The binder in this study covers a patch of an archaeal UPF0033 domain-containing protein that runs across helices and onto neighboring strands and loops. The helices expose prolines and leucines among charged side chains, while the strands and loops offer acidic groups, a tyrosine and open backbone.

The target sequence is: MIEERKISRTLDLLGFFCPIPIHETRGAISSLEEGGILEVICDDPETLRDIPLLCKRMGIELLEISENSGEYVFFIRNTSDNRLKGAGEDE

The starting design is an antibody Fv: VH: EVQLVQSGGGLVQPGRSLRLSCTASGFTFSSYALSWVRQAPGKGLEWVGFIDNKKRGYTTEYAASVKGRFTISRDDSKSIAYLQMNSLKTEDTAVYYCTRLEEFRYYWGQGTLVTVSS VL: DVVMTQSPLSLPVTPGEPASISCRSSQSVINILGEDLLDWYLQKPGQSPQLLIYLASDLDSGVPDRFSGSGSGTDFTLKISRVEAEDVGVYYCMQSLSYKHMTFGPGTKVDIK

Predicted complex (target, then binder):
């Protein structure tokens, strides 16, 4: 991560496994202000697939995944993905 | 940019040993698990086994057909995964692939042919 | 262990006509998010497998829209609306509900008759 971001909330999920990281991340997104950025820190390898799927399903932006020594940091902005927004009119 | 370059294949006699290598680049190797998949000539794809990353304790799992004969290991400092194949049988003749999951897709090595024949 | 089956195992086709391949799993491949972790691969002669469809129905980048995937849970279908000569090869379904494991169907060989 080479740029500084204004992080609205950090969620430390090290040591937790499926389904806990997804449940906690979904809950944290629901409390985030519009345009806010959530930082999620995981070490469950399933999250490398599950967090991007959660973002796709919720229609929100996954800005970056940073990986270091089996720890993964996800940066999620609470702003709807325009492509998914068009498909999900009932959101 | 993600690459898995394989080496170490060849022709060996039954009962002998062979080690395959899978050299990774373009990603943080130490953060990812790797799998081995094989394909016998004219046959389908068969999962062989898996090795997890360091934070997950380098744990391994194997298909029943190879358990006790094959060992998966890795050297994170060199970005290499290994498949050690002992007590080879003619049934082990196959193209061997190393693979890595990224989001919704697997990256595959180019494949390495192993022929077990007298 | 998840068992994957496909039908037919051999599918001779005439170019320009549709093709349909069925895949079944012995267990549901739906994850905790309700997504089907079912992929379709094409292995062309002499090549490594290439991804066509992920999440049962999503086309990989660059895959022609004549390919489509459908189904959920344990029963899945790959369709080719108009088969072209370049579509020859073996089609595999694969489940990967766990990042540790991959289970392939036996393959369906599509060939020009």
């Amino acid at each position: 991560m080479i740029e500084e971001r204004k992080i609205s909330r950090t969620l430390d999920l090290l040591g937790f496994f499926c389904p806990i990281p997804i449940h906690e991340t979904r809950g944290a997104i629901s409390s985030l202000e519009e345009g806010g950025i959530l930082e999620v820190i995981c070490d469950d390898p399933e999250t490398l697939r599950d967090i991007p799927l959660l973002c796709k399903r919720m229609g929100i932006e996954l800005l970056e995944i940073s990986e270091n020594s089996g720890e993964y940091v996800f940066f999620i902005r609470n702003t709807s993905d325009n492509r998914l927004k068009g498909a999900g009119e009932d959101e | 940019e993600v690459q898995l370059v394989q080496s170490g294949g060849g022709l060996v006699q039954p009962g002998r040993s062979l080690r395959l290598s899978c050299t990774a680049s373009g990603f943080t190797f130490s953060s990812y698990a790797l799998s081995w998949v094989r394909q016998a000539p004219g046959k389908g794809l068969e999962w062989v086994g898996f090795i997890d990353n360091k934070k997950r304790g380098y744990t391994t799992e194997y298909a029943a057909s190879v358990k006790g004969r094959f060992t998966i290991s890795r050297d994170d400092s060199k970005s290499i995964a290994y498949l050690q194949m002992n007590s080879l049988k003619t049934e082990d003749t196959a193209v061997y692939y190393c693979t890595r999951l990224e989001e919704f897709r697997y990256y595959w090595g180019q494949g390495t042919l192993v022929t077990v024949s007298s | 262990d998840v068992v994957m089956t496909q039908s037919p195992l051999s599918l001779p086709v005439t170019p320009g006509e549709p093709a349909s391949i069925s895949c079944r799993s012995s267990q549901s491949v739906i994850n905790i998010l309700g997504e089907d972790l079912l992929d379709w691969y094409l292995q062309k002669p002499g090549q490594s497998p290439q991804l066509l469809i992920y999440l049962a129905s999503d086309l990989d980048s660059g895959v022609p829209d004549r390919f489509s995937g459908s189904g959920s849970g344990t029963d899945f279908t790959l369709k080719i609306s108009r088969v072209e000569a370049e579509d020859v090869g073996v089609y595999y379904c694969m489940q990967s509900l766990s990042y540790k494991h991959m289970t392939f169907g036996p393959g369906t060989k599509v060939d020009i008759k």

Binder residues carry H: for the heavy chain or L: for the light chain, target residues have no prefix, and numbering is sequential along each chain. All structures and effects on binding described here are computed, and none has been tested by experiment.

At the outset, the heavy chain's CDR-H1 and CDR-H2 loops lie against the E67 to Y72 stretch and reach D43 and P45. CDR-H3 and the light chain meet the helical face from R49 to R57. Each variant is built on the running best and compared with it, beginning with the starting design.

What does H:S30Y do in CDR-H1?

Prediction: Binding is reduced. The serine only grazes S69 and G70, and with tyrosine the complex cannot be modeled with confidence. A large ring may be hard to fit beside this turn, though no reliable structure confirms that.

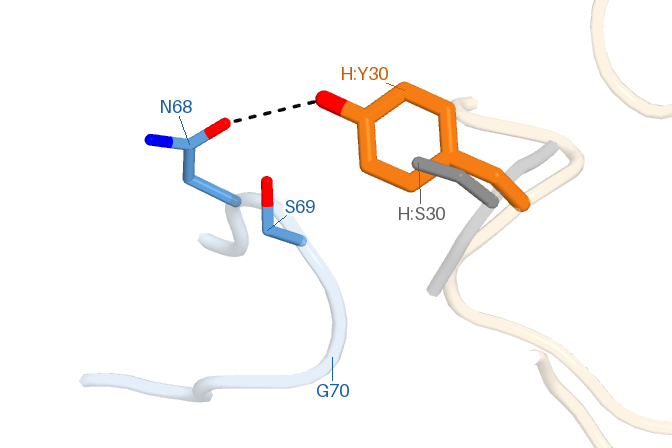
H:S30Y near N68, S69 and G70, with the old side chain in gray, the new one in orange and target residues in blue. Only one of the repeated predictions is pictured each time, with dashes for its possible hydrogen bonds; some don't hold up in repeat predictions, and the text doesn't count them.

How do H:R56F in CDR-H2 and L:I32W in CDR-L1 fare together?

Prediction: The variant underperforms badly in silico. H:R56 rests against F17 and P45, and L:I32 against C18, P19 and I22. Aromatic rings might seem suited to such nonpolar surroundings, but the pair yields no dependable binding geometry. Either ring could be too bulky.

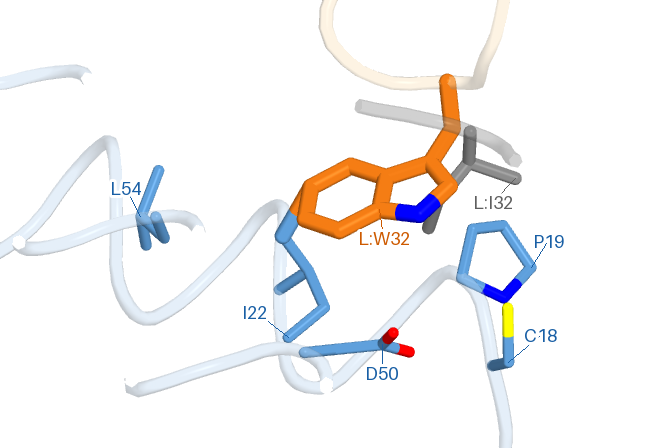
L:I32W beside C18, P19, I22, D50 and L54.

What about L:E35R in CDR-L1 with L:S98K in CDR-L3?

Prediction: Binding is sharply reduced. L:E35 lies against L53 and forms a salt bridge with R57, while L:S98 only brushes E46 and R49. The variant's placement is uncertain, but replacing R57's acidic partner with another arginine plausibly turns attraction into repulsion. The lysine may contribute too.

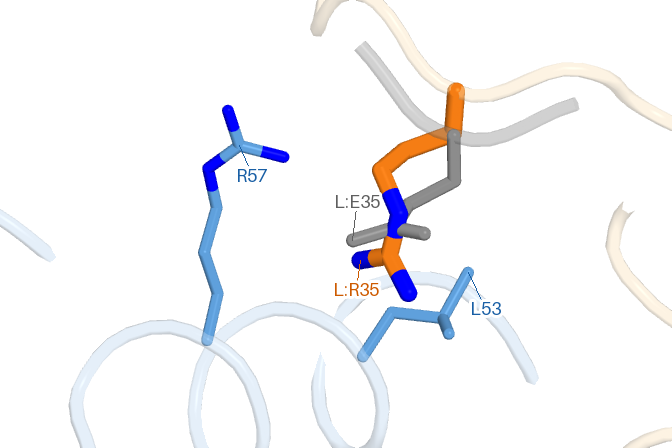
L:E35R near L53 and R57, with the variant overlaid on the earlier design's pose.

What happens with L:N31H in CDR-L1?

Prediction: Binding is improved, and this variant becomes the running best. Asparagine hardly reaches D50 and L53, whereas histidine hydrogen-bonds to D50 and packs against L53. A polar ring seems well matched to a spot where an acid adjoins a leucine. Other contacts shift as well: H:E103 gains I65, for example, and H:T28 replaces H:Y32 in bonding to E67.

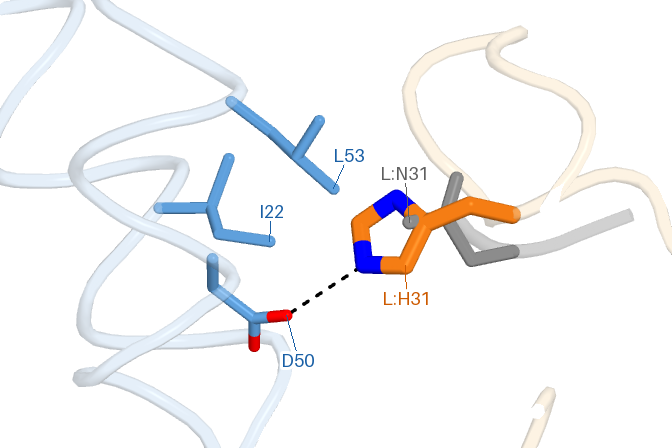
L:N31H with I22, D50 and L53.

How does the design respond to L:L55V in CDR-L2 and L:Y99R in CDR-L3?

Prediction: Binding is reduced. The arginine keeps the tyrosine's packing on P45 and E46 and adds a salt bridge to E46. The shorter valine, however, retains K56 and loses L53. L:L37 moves from R49 to L53, and H:F104 also lets go of R49. The lost packing may outweigh the new charge pair.

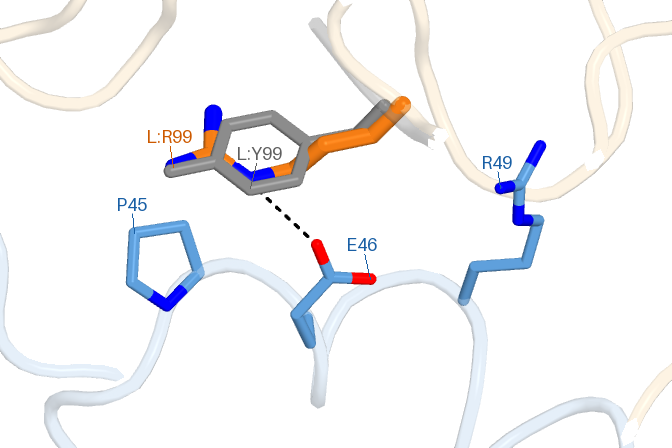
L:Y99R against P45, E46 and R49.

What follows from H:F104I in CDR-H3 together with L:L97N?

Prediction: The running best outperforms this pair in silico. H:F104 spreads across R49, P52, L53 and K56, but isoleucine makes no lasting contact with the target. Light-chain position 97 stays at the margin with either residue. Losing the broad ring is the likelier cause, although neither mutation is tried alone.

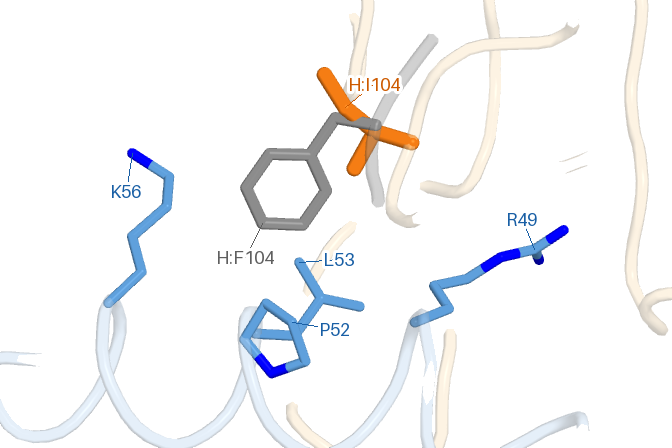
H:F104I facing R49, P52, L53 and K56.

Where do L:H31M and the CDR-L2 mutation L:D58S lead?

Prediction: Binding is greatly reduced, and the model cannot settle on a trustworthy complex. Methionine cannot reproduce the histidine's hydrogen bond to D50, and serine lacks the charge that pairs L:D58 with K56. Removing both polar anchors probably explains the drop, in unknown proportions.

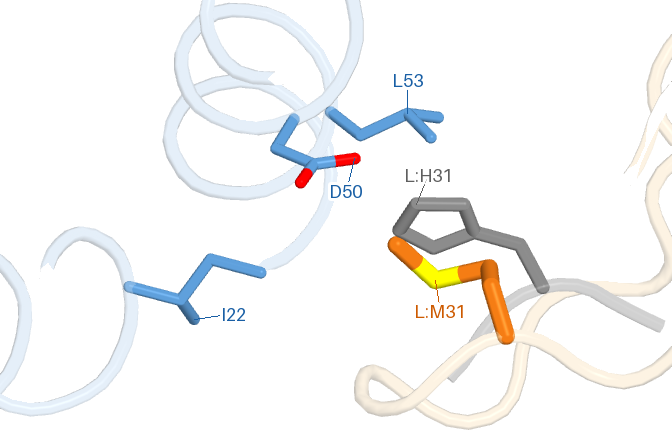
L:H31M near I22, D50 and L53.

What is the effect of L:L55Y combined with L:L97F?

Prediction: This variant underperforms in silico. Tyrosine covers L53 and K56 as leucine does, and the backbone at position 97 forms a hydrogen bond to R49. L:E35 also gains a salt bridge with K56. Meanwhile, H:F104 loses R49 and P52, and H:E103 loses I65, suggesting that the added light-chain bulk comes at the expense of CDR-H3's fit.

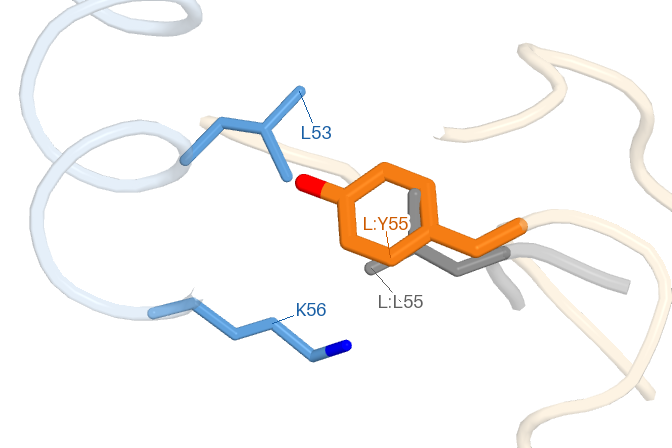
L:L55Y beside L53 and K56.

How does H:K55L in CDR-H2 work out alongside L:G34D in CDR-L1?

Prediction: Binding is reduced by a wide margin. H:K55 forms salt bridges with D43 and E71, while leucine keeps only packing against D43 and G70. The new aspartate pairs with R57, which the glycine scarcely touches. That gain apparently cannot offset leaving the acidic site without a positive partner, and replacing glycine may have its own cost.

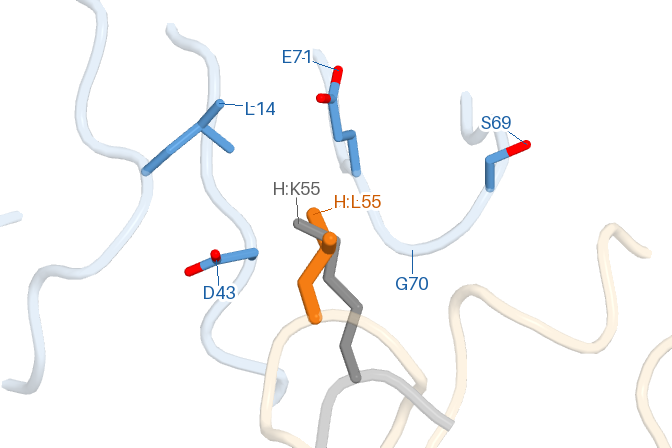
H:K55L among L14, D43, S69, G70 and E71.

What comes of pairing H:R56I with H:L101Q in CDR-H3?

Prediction: The pair outperforms the running best in silico and takes its place. In the design being mutated, H:R56 touches F17 and P45 and forms a salt bridge with D44. Isoleucine keeps only P45, and glutamine, like the leucine before it, just skims R49. These contacts do not explain the gain, and neither mutation can be credited alone.

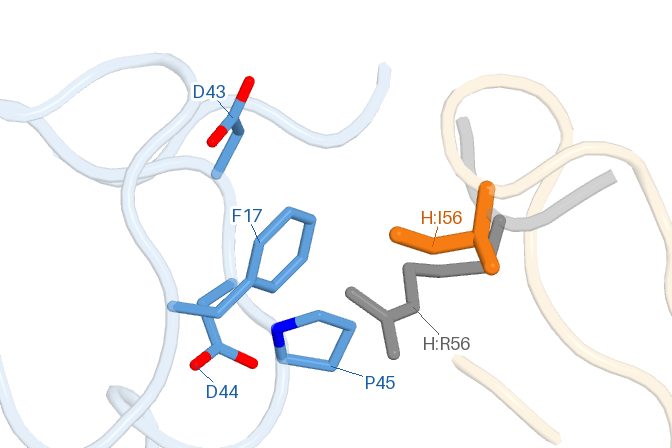
H:R56I near F17, D43, D44 and P45.

What does H:R105I change in CDR-H3?

Prediction: Binding is severely reduced. The arginine has no persistent contact with the target, yet replacing it leaves the binder without a credible docked position. Direct contacts offer no explanation. One possibility is that it supports the loop that presents its neighbor, H:F104.

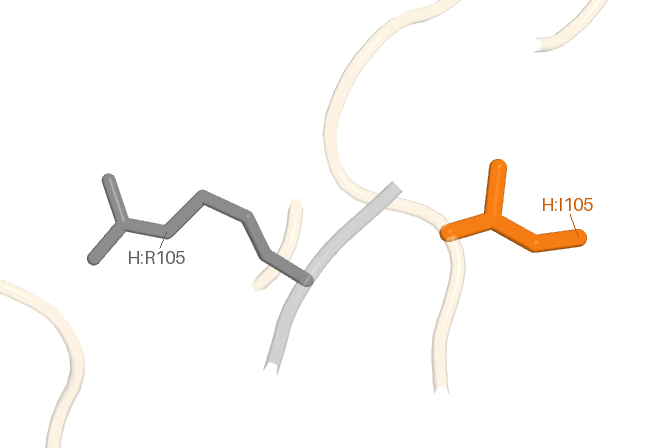
H:R105I overlaid on the earlier design's pose, with no target residue close enough to draw.

How do H:Q101Y and L:I32Q perform as a pair?

Prediction: They underperform in silico. Tyrosine packs against R49 where glutamine had only a glancing contact, but H:F104 loses R49, so the rings may compete for that surface. On the light chain, glutamine keeps I22 and gives up P19, perhaps because its polar tip suits this nonpolar patch less well than isoleucine.

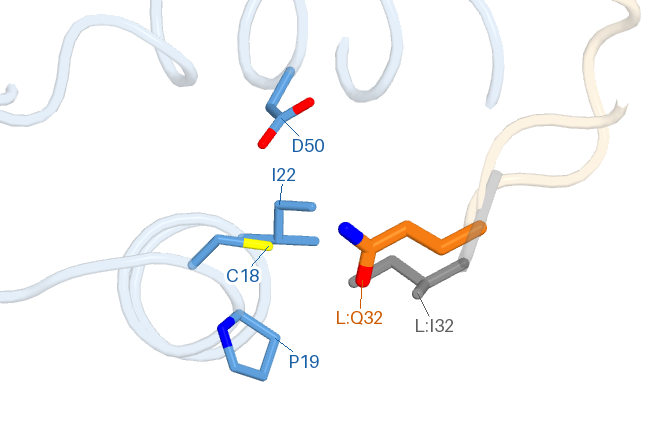
L:I32Q with C18, P19, I22 and D50.

What if L:G34D is combined with H:N53D in CDR-H2?

Prediction: Binding is reduced. H:D53 preserves the asparagine's hydrogen bond to Y72, and this time L:D34 barely reaches R57. The contacts change too little to account for the result. Adding negative charges without firm partners may be costly.

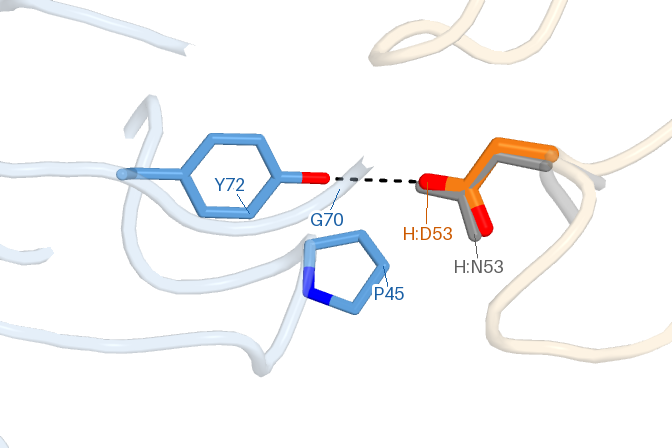
H:N53D near P45, G70 and Y72.

What do H:T28D in CDR-H1 and H:K55R do together?

Prediction: Binding is improved, making this the new running best. The threonine, by now only in light contact with E67, gives way to an aspartate that hydrogen-bonds to the S69 backbone. Arginine preserves the lysine's salt bridges with D43 and E71 and its packing on G70, and H:F104 picks up contact with K56. The new hydrogen bond and arginine's broader charged group could both help.

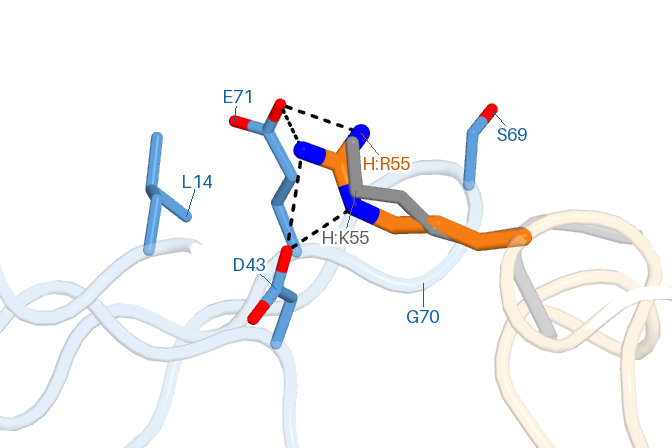
H:K55R among L14, D43, S69, G70 and E71.

How does H:R105I behave when joined by L:S98D?

Prediction: Binding is again strongly reduced, with no convincing arrangement of the complex. L:S98 sits at the fringe of E46 and R49, where an aspartate would meet both like and opposite charge. Since H:R105I alone already produces a large drop, this variant says little about the aspartate.

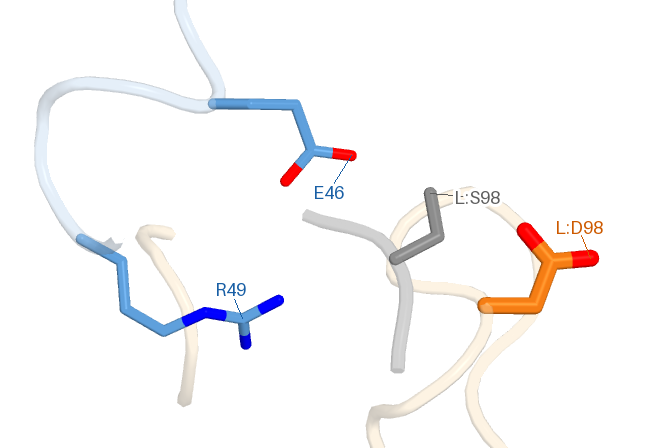
L:S98D near E46 and R49, with the variant overlaid on the earlier design's pose.

What is the result of H:R55E?

Prediction: The variant underperforms in silico. Glutamate still packs on D43 and G70, but it puts negative charge beside D43 and E71, where arginine forms salt bridges. This single mutation supports the inference from the leucine variant that the site favors a positive side chain.

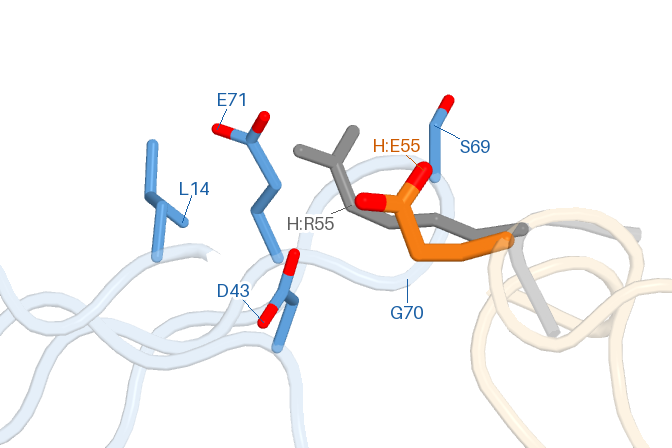
H:R55E facing L14, D43, S69, G70 and E71.

What difference does H:Y32H make in CDR-H1?

Prediction: Binding is essentially unchanged, so the running best keeps its tyrosine. Here H:Y32 hydrogen-bonds to E67 and packs on both E67 and L48. Histidine maintains the E67 interactions and drops L48, which suggests that a ring able to bond to E67 covers most of this position's job.

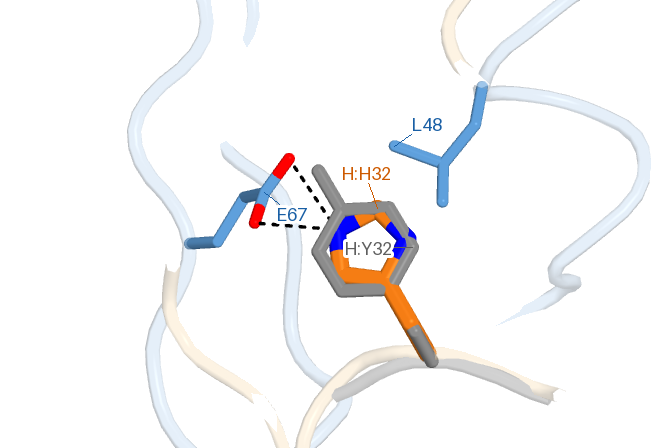
H:Y32H beside L48 and E67.

How do the neighboring mutations H:S30D and H:S31K fare?

Prediction: Binding is reduced substantially. H:S31 hydrogen-bonds to the backbone of S69 and G70. Lysine loses those bonds, although it packs on E67, G70 and Y72 and keeps the main-chain bond to Y72. H:D30 makes no stable contact, H:D28 loses S69, and H:R55 loses its salt bridge with E71. Together, the changes seem to unravel the polar network around this turn.

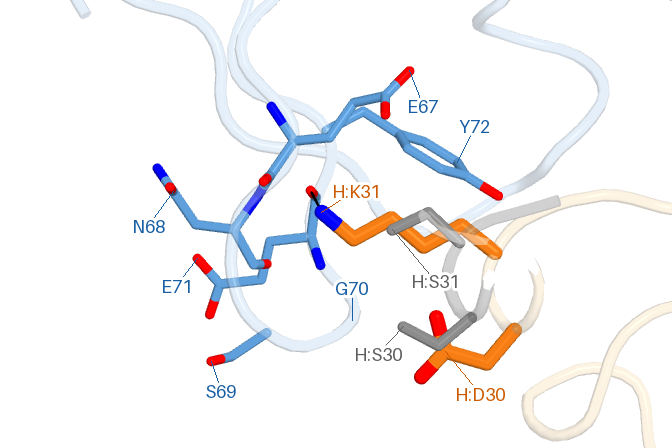
H:S30D and H:S31K along E67, N68, S69, G70, E71 and Y72.

The best design overall carries H:T28D, H:K55R, H:R56I, H:L101Q and L:N31H. Its predicted binding is greatly improved over the start, and its interface is modeled with confidence. In that model, H:I56 rests against F17 as well as P45.

Its sequence is: VH: EVQLVQSGGGLVQPGRSLRLSCTASGFDFSSYALSWVRQAPGKGLEWVGFIDNKRIGYTTEYAASVKGRFTISRDDSKSIAYLQMNSLKTEDTAVYYCTRQEEFRYYWGQGTLVTVSS VL: DVVMTQSPLSLPVTPGEPASISCRSSQSVIHILGEDLLDWYLQKPGQSPQLLIYLASDLDSGVPDRFSGSGSGTDFTLKISRVEAEDVGVYYCMQSLSYKHMTFGPGTKVDIK

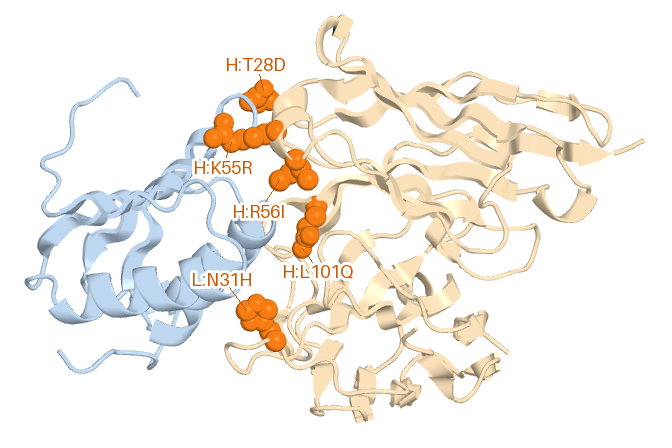
The whole final complex, with the target in pale blue, the binder in pale orange and side chains that differ from the start as orange spheres.

So what does this target want from a binder? On the helical face, the predictions favor a broad aromatic ring at H:104 across R49, P52, L53 and K56, and a histidine at L:31 that bonds to D50 while covering L53. Medium-sized nonpolar side chains at L:32, L:33 and L:55 complete the packing, with acids at L:35 and L:58 facing R57 and K56. CDR-L3 holds R49 through hydrogen bonds from L:S96 and the L:L97 backbone.

On the strand and loop side, they favor a positive residue at H:55 for D43 and E71, a small serine at H:31 for the S69 and G70 backbone, and tyrosine or histidine at H:32 for E67. Aspartate at H:28 and isoleucine at H:56 also fit, though each arrives with a second mutation.

The predictions argue against placing like charges together, adding bulky rings at H:30 or where they may displace H:F104, and trading established packing for an extra salt bridge. They also favor keeping H:R105, which matters in these models even without a steady contact to the target.